Interviewer: What is the target, and where does the binder sit?

Designer: It is a ParE-like toxin domain protein from a bacterial type II toxin-antitoxin system. The binder, a nanobody, covers a largely hydrophobic patch of helices, strands and loops, bordered by charged residues. Every structure and outcome here comes from computed models of the complex, not from measurement.

Interviewer: The target sequence is: MVYELKALPKFLRQFGKFSPADQNRVREELRKIAADPSAGHVKKGPLAGIRVHKWKLKHQLYLIAYETDKKAKTIFIYALSTHEGFYKALQRYV

The starting nanobody is: DVQLQESGGGLVQAGGSLRLSCAASGSLSDMLAVGWWRQAPGKEREFVARISLGGLTKLADSVKGRFTISIDSAENTLALQMNRLKPEDTAVYYCFAIDDEQYWGQGTQVTVSS

In silico complex, binder last:
Amino acid sequence: MVYELKALPKFLRQFGKFSPADQNRVREELRKIAADPSAGHVKKGPLAGIRVHKWKLKHQLYLIAYETDKKAKTIFIYALSTHEGFYKALQRYV
Amino acid sequence: DVQLQESGGGLVQAGGSLRLSCAASGSLSDMLAVGWWRQAPGKEREFVARISLGGLTKLADSVKGRFTISIDSAENTLALQMNRLKPEDTAVYYCFAIDDEQYWGQGTQVTVSS
């Protein structure tokens, strides 16, 4: 069955900084996550279970951090960022 | 910016229980993950348990069924309930919180005697 996406406040603040056209692209990427939540890269250690979806927009690499609760059939959308600095900390953590 | 302080460690006999607590100066419920690591003498740090921003928990296989992790949002504290303790659980236990930065406590000693 279809997972419910639940965007958390951190993601919503970051999403709101995009233009309406770029927001439509972000919605397309969210639909990809909903269609295959297991495709994103899984983190290890204290971030175990959190996945990262990567895509490009206007030659810029973007990341969406999310986590699936299979029991509740919910995908929590945690964060959206352009810079590897924030997600580099997430990626370094093993 | 966030300060973490562990408490509740001590000496306990095997089969016993301890409850660790971690007080934070910043909101734990705003972190991507909060949880516990441990390090035994001469060994590498080992992940124990964490709660993510969405409220989902993960525990290491070695403690699953024996340990429980929880957040008290009103007191802004993180807890680790440790039951049926084994000598192998002997370690310094560290509280951690992760968002854009990583924050660590100073650790609390847990010693399980056989």

How do they meet?

Designer: Numbering each chain sequentially, without an antibody scheme, binder Leu32 in CDR1 rests against target Tyr78, Phe86 and Leu90. CDR2 engages target Glu67 and Tyr78, while CDR3 and the framework surround target Pro46 and Tyr93. Each mutant is compared with the template, the best design so far.

Interviewer: What does p.Leu32Glu/p.Ser52Asn/p.Leu56Trp do?

Designer: It is predicted to bind far more weakly, with no reliable pose. Glutamate brings a charge to Leu32's hydrophobic seat. In CDR2, asparagine may disturb Ser52's hydrogen bonds to target Glu67 and Tyr78, and tryptophan may crowd target Phe76. Any of these could be responsible.

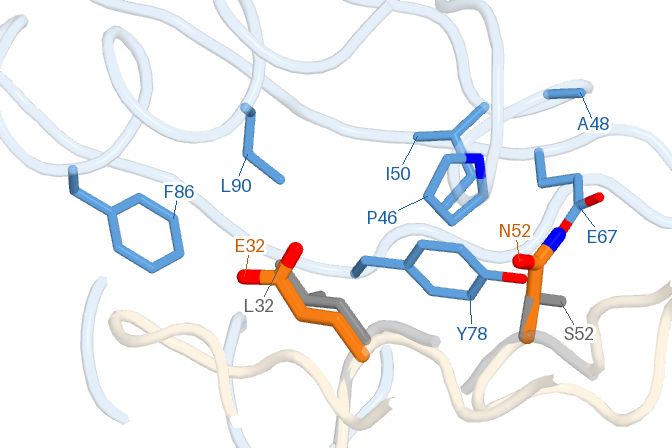
Changes p.Leu32Glu/p.Ser52Asn are laid onto the template's pose, with old side chains gray, new ones orange, and target residues, including Glu67, Tyr78 and Phe86, blue. Dashes in these pictures mark polar contacts in a single prediction; only those that persist from model to model count as bonds in the text.

Interviewer: And p.Gly54Ile/p.Ile98Thr?

Designer: Computed binding goes down sharply. In the template, the Gly54 backbone in CDR2 hydrogen-bonds to target Tyr78, and Ile98 in CDR3 touches target Pro46, Leu47 and Tyr93. The mutant's placement is uncertain, so crowding at 54 and lost hydrophobic surface at 98 are only possible explanations.

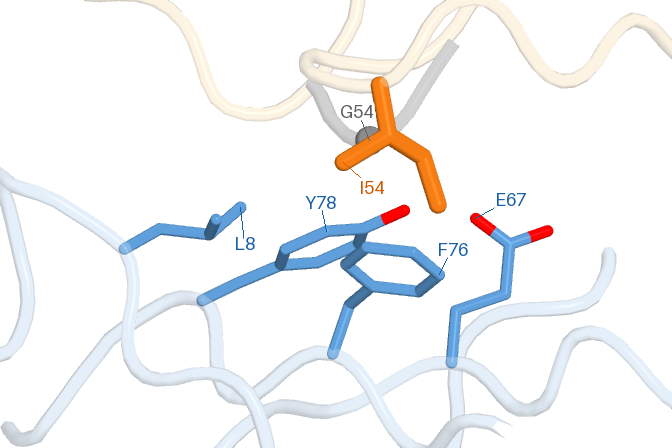
The change p.Gly54Ile appears with target Leu8, Phe76 and Tyr78.

Interviewer: What about p.Leu32Phe/p.Leu56Tyr/p.Asp99Glu?

Designer: The modelled interface deteriorates greatly, leaving no trustworthy pose. Two leucines become larger aromatics, including Leu56, which lies against target Glu67, Asp69 and Phe76. In CDR3, the acid that forms a salt bridge with target Lys10 grows longer. Fit may be the problem, but no change can be singled out.

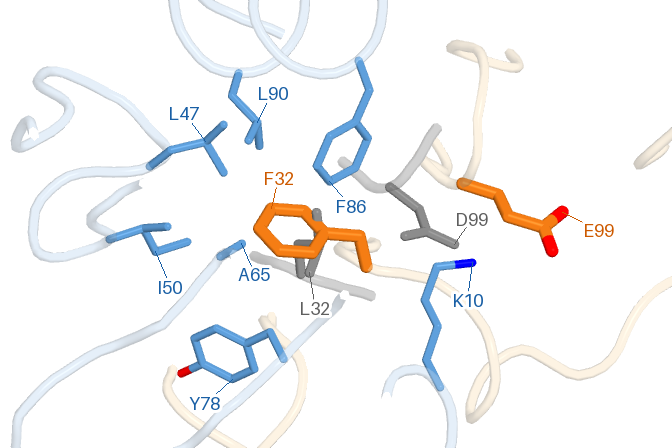
Changes p.Leu32Phe/p.Asp99Glu appear with target Lys10, Tyr78 and Phe86.

Interviewer: How does p.Ser52Arg/p.Phe96Leu/p.Gln102Asn fare?

Designer: Predicted binding is greatly reduced, and the binder cannot be placed reliably. Arginine may be too large or too charged for serine's spot beside target Tyr78. In CDR3, the smaller replacements might lose Phe96's contact with target Pro46 and Gln102's with target Tyr93.

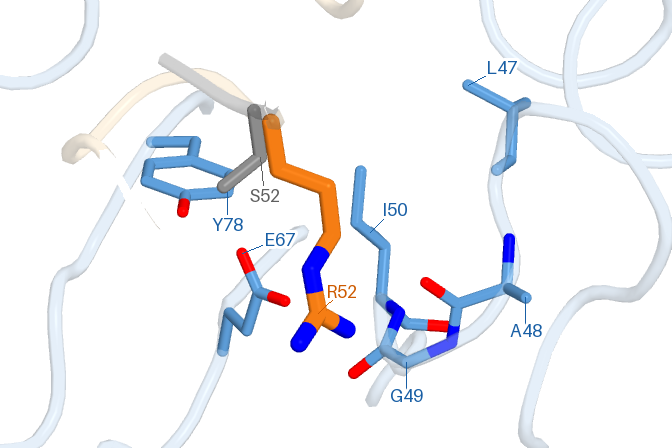
The change p.Ser52Arg is laid onto the template's pose near target Ile50, Glu67 and Tyr78.

Interviewer: What happens with p.Ile98Tyr/p.Asp100Leu?

Designer: This CDR3 pair is predicted to weaken binding. Tyr98 keeps target Leu47 and reaches Lys43, but gives up Pro46 and Tyr93. Leu100 touches target Phe86, as aspartate does. Binder Gln102 also leaves Tyr93, and these losses seem to outweigh a new backbone hydrogen bond from binder Asp30 to target Lys10.

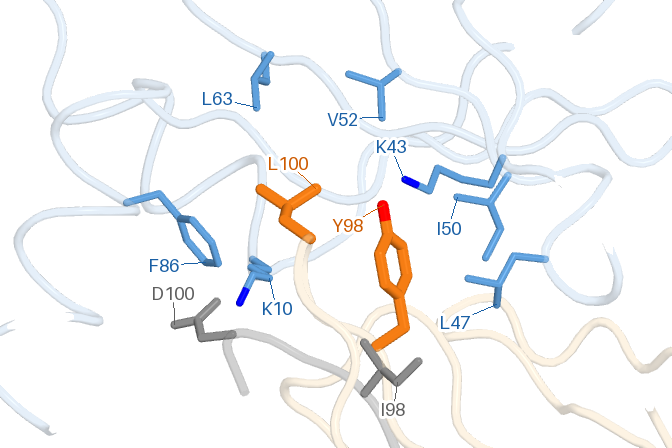
Changes p.Ile98Tyr/p.Asp100Leu appear with target Lys43, Leu47 and Phe86.

Interviewer: And p.Leu32Ile/p.Lys58Trp/p.Gln102Arg?

Designer: Predicted binding is essentially unchanged, so the template stays. Ile32 retains only target Tyr78, and framework position 58 loses its contact with target Ala48. Arg102 keeps target Tyr93 and adds a hydrogen bond to the backbone of target Arg92, which may offset the lost packing.

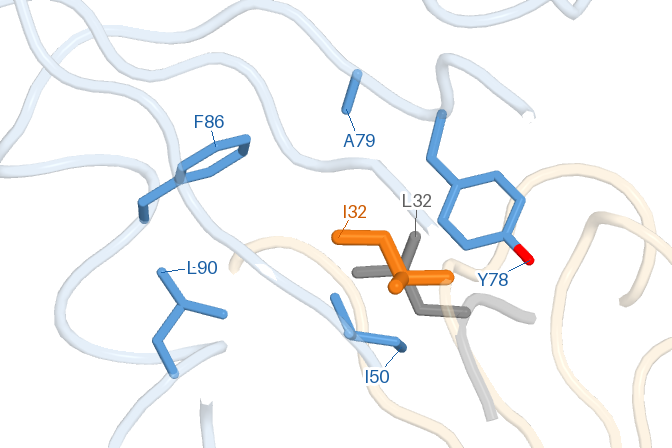
The change p.Leu32Ile appears with target Tyr78, Phe86 and Leu90.

Interviewer: What comes of p.Ser29Val/p.Leu53Gln/p.Gly54Ala?

Designer: Computed binding stays about level, and nothing is carried forward. Position 29 in CDR1 makes no consistent contact either way. In CDR2, Gln53 touches target Leu8 and Tyr78 just as leucine does. Ala54 trades glycine's hydrogen bond for packing against target Phe76 and Tyr78, suggesting there is room for a methyl group.

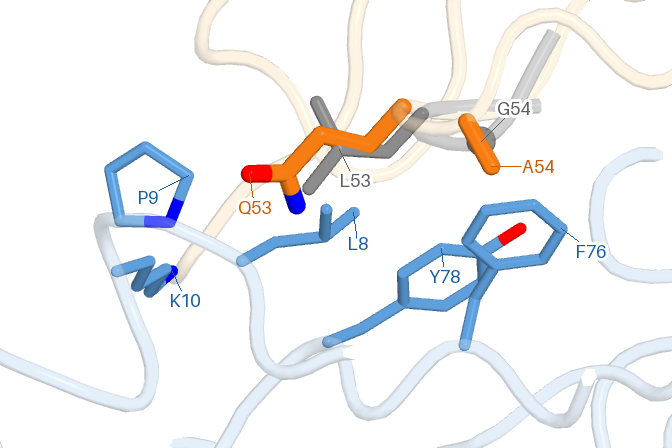
Changes p.Leu53Gln/p.Gly54Ala appear with target Leu8, Phe76 and Tyr78.

Interviewer: How about p.Leu32Lys/p.Gly54Thr/p.Phe96Leu?

Designer: That mutant is predicted to bind much more weakly and has no dependable pose. It puts a charge in the hydrophobic seat at 32, a branched side chain beside target Tyr78, and a smaller one by target Pro46. Each echoes an earlier setback, though none is isolated.

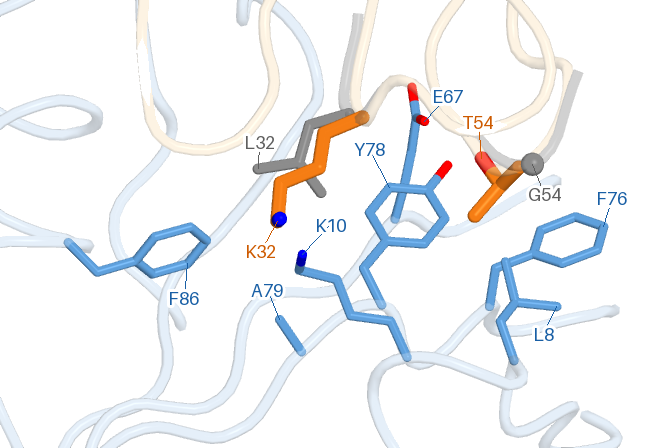
Changes p.Leu32Lys/p.Gly54Thr are laid onto the template's pose near target Phe76, Tyr78 and Phe86.

Interviewer: What does p.Lys58Leu/p.Ile98Leu/p.Gln102Glu do?

Designer: Predicted binding is improved, and this becomes the template. Glu102 forms a salt bridge with target Arg92 and a hydrogen bond to Tyr93, where glutamine only packs. Leu58 shifts from target Ala48 to the nonpolar ring of Pro46. Leu98 keeps target Leu47 and exchanges Pro46 and Tyr93 for Ala89. The charge pair is a plausible contributor, but the three changes share the credit.

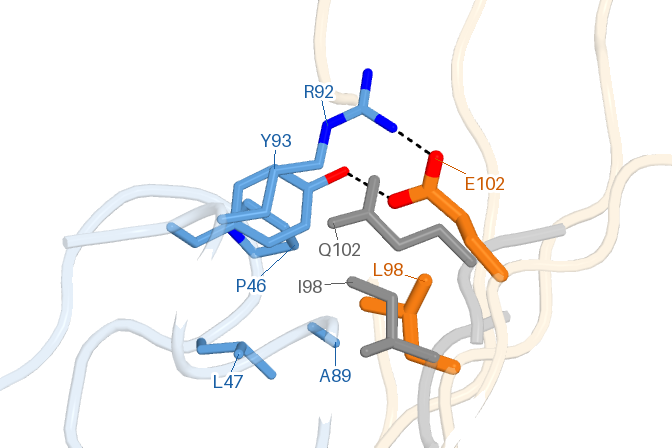
Changes p.Ile98Leu/p.Gln102Glu appear with target Leu47, Ala89, Arg92 and Tyr93.

Interviewer: And p.Leu32Phe/p.Ser52Met/p.Leu53Pro?

Designer: Computed binding goes up, so all three join the template. Phe32 keeps leucine's contacts with target Leu47, Ile50, Tyr78 and Leu90, and adds Lys10, Ala65, Ala79 and Phe86. Met52 replaces serine's hydrogen bonds with packing against target Ile50 and Tyr78, while Pro53 still touches Leu8 and Tyr78. Fuller hydrophobic contact seems to outweigh the lost hydrogen bonds, including binder Gly54's. Phe32 also appears in an earlier rejected mutant, so its context evidently matters.

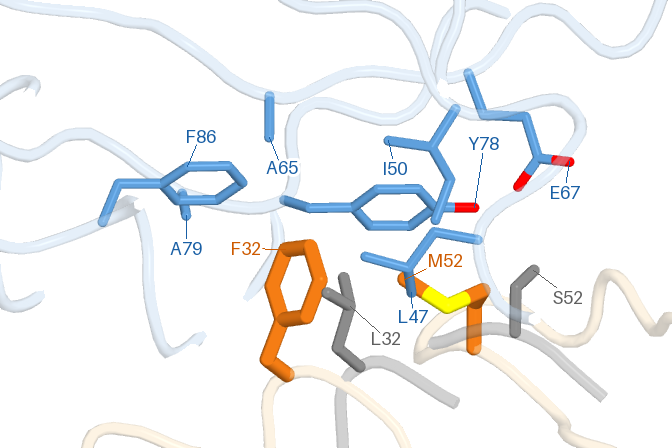
Changes p.Leu32Phe/p.Ser52Met appear with target Ile50, Tyr78 and Phe86.

Interviewer: What about p.Ser29Ala/p.Asp30Thr/p.Arg50Glu?

Designer: It is predicted to weaken binding severely, and no credible pose emerges. In the template, Arg50 in CDR2 pairs with target Glu67 and hydrogen-bonds to the backbone of Pro46 and Ala48. Glutamate cannot donate those bonds and probably repels Glu67. In CDR1, threonine also removes Asp30's salt bridge with target Arg13, whereas Ser29 only grazes target Pro9.

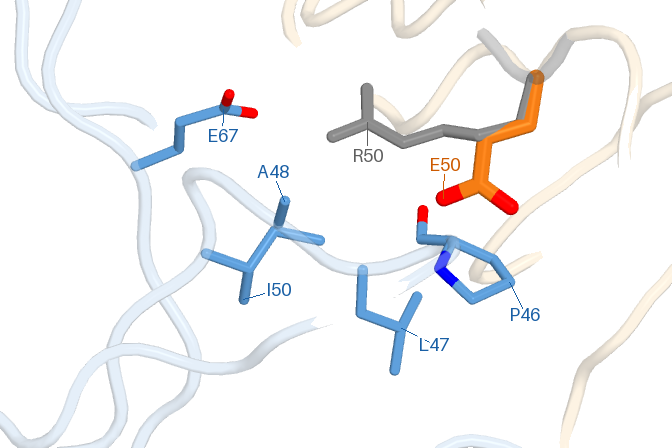
The change p.Arg50Glu is laid onto the template's pose near target Pro46, Ala48 and Glu67.

Interviewer: How does p.Phe32Leu/p.Glu102Gln fare?

Designer: The modelled interface holds roughly steady, and the template stays. Leu32 touches only target Lys10, Tyr78 and Phe86. Gln102 loses the salt bridge but hydrogen-bonds to the backbone of target Ala89, perhaps compensating. Both are reversions, which cautions against crediting the earlier gains to Phe32 or Glu102 alone.

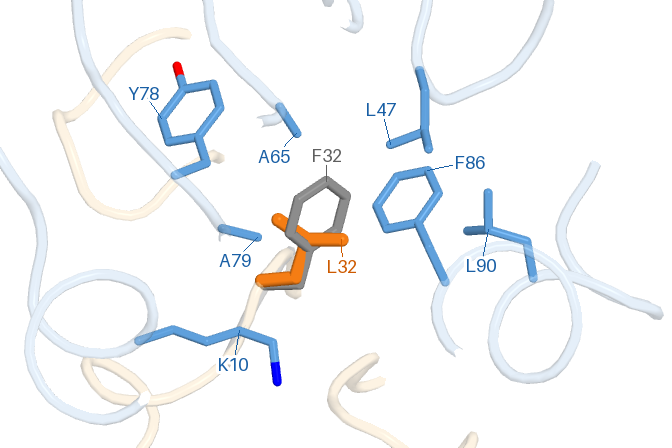
The change p.Phe32Leu appears with target Lys10, Tyr78 and Phe86.

Interviewer: What happens with p.Leu56Lys/p.Leu98Arg?

Designer: Computed binding goes down steeply, and the pose is unresolved. In the template, Leu56 lies against target Glu67, Asp69 and Phe76, and Leu98 against Tyr93. Long, positively charged side chains may suit these packing roles poorly, even with target acids near position 56.

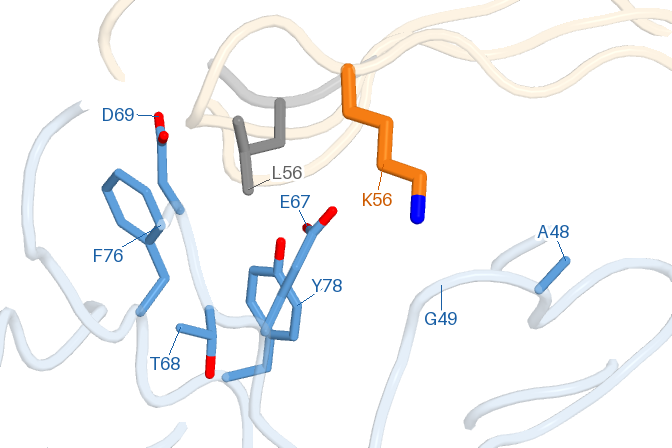
The change p.Leu56Lys appears with target Glu67, Asp69 and Phe76.

Interviewer: And p.Asp30Ser/p.Met52Ser/p.Gly54Ala?

Designer: Predicted binding is reduced. Ser30 lets go of target Arg13. Ser52 regains hydrogen bonds to target Glu67 and Tyr78 but loses Ile50, and Ala54 leans on Phe76 and Tyr78. Elsewhere, binder Phe32 loses target Lys10 and Ala79, and framework Trp37 loses target Tyr93, so the cost may be spread across the interface.

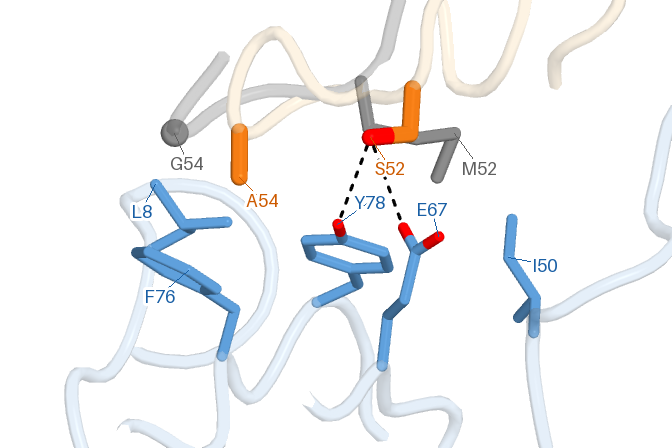
Changes p.Met52Ser/p.Gly54Ala appear with target Ile50, Glu67, Phe76 and Tyr78.

Interviewer: What comes of p.Asp30Ser/p.Met31Leu?

Designer: This CDR1 mutant is predicted to bind more tightly and becomes the template. Ser30 keeps a backbone hydrogen bond to target Arg13 but loses the salt bridge, and neither residue at 31 contacts the target consistently. The contacts do not explain the gain. It does suggest that Ser30 alone is not behind the previous mutant's decline.

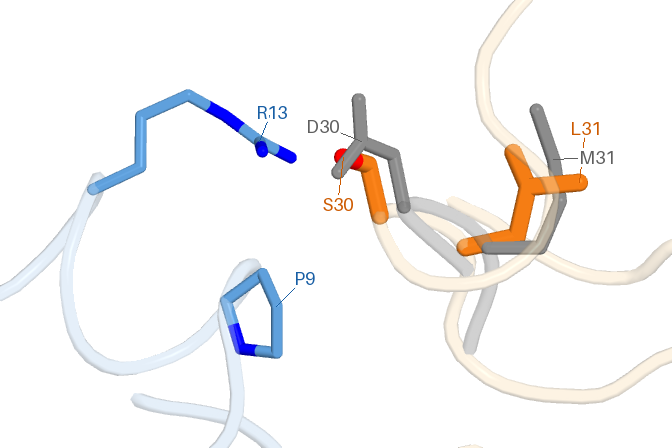
Changes p.Asp30Ser/p.Met31Leu appear with target Pro9 and Arg13.

Interviewer: How about p.Ser30Trp/p.Arg50Val?

Designer: The modelled interface deteriorates drastically, with no reliable placement. Valine cannot reproduce arginine's salt bridge to target Glu67 or its bonds to the target backbone, and tryptophan may crowd target Arg13. Both mutants lacking binder Arg50 fare badly, though both also alter position 30.

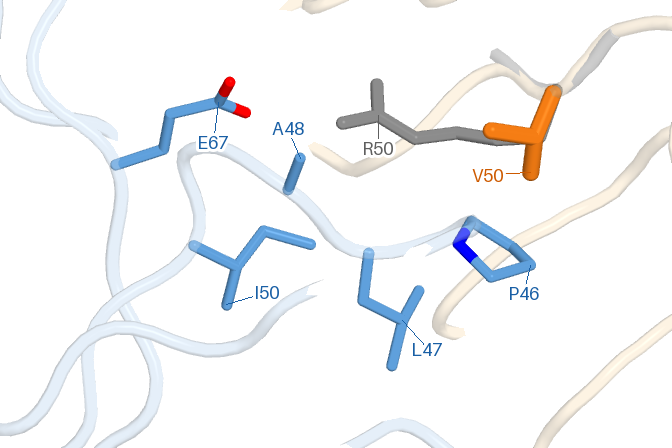
The change p.Arg50Val is laid onto the template's pose near target Pro46, Ala48 and Glu67.

Interviewer: Which design is best overall?

Designer: The one carrying p.Asp30Ser/p.Met31Leu/p.Leu32Phe/p.Ser52Met/p.Leu53Pro/p.Lys58Leu/p.Ile98Leu/p.Gln102Glu. It is predicted to bind far more tightly than the starting nanobody, with a confidently modelled interface.

Its sequence is: DVQLQESGGGLVQAGGSLRLSCAASGSLSSLFAVGWWRQAPGKEREFVARIMPGGLTLLADSVKGRFTISIDSAENTLALQMNRLKPEDTAVYYCFALDDEEYWGQGTQVTVSS

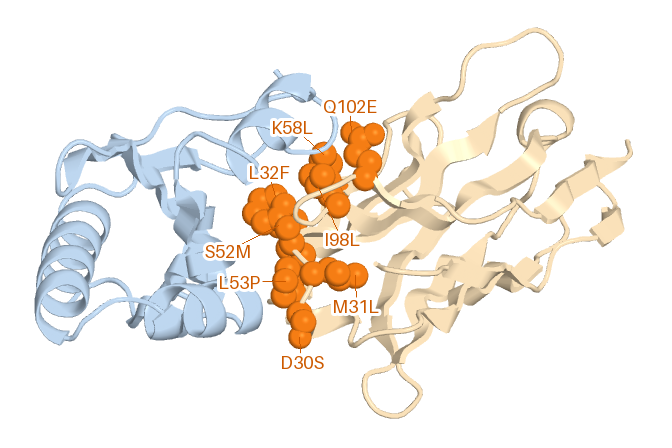
The whole final complex shows the target in pale blue and the binder in pale orange, with side chains that differ from the start as orange spheres.

Interviewer: What does this target want from a binder?

Designer: The predictions favor a hydrophobic centre. Phenylalanine or leucine at binder position 32 covers target Tyr78 and Phe86, with Met52 and Pro53 extending the packing to target Ile50 and Leu8. Framework Trp37, Phe47 and Leu58 surround target Pro46, while leucines at 56 and 98 meet target Phe76 and Tyr93 respectively.

Around that centre, they favor complementary polar groups: binder Arg50 for target Glu67 and the nearby loop backbone, Asp99 and Asp100 for target Lys10, and glutamate or glutamine at 102 for target Arg92 and Tyr93. Binder position 30 can reach target Arg13 through its backbone without being acidic.

They disfavor mutants that replace Arg50, put charge at 32, place charged or aromatic residues at 56 or 98, or add a branched side chain at 54. Because those changes always come with others, each warning remains an inference.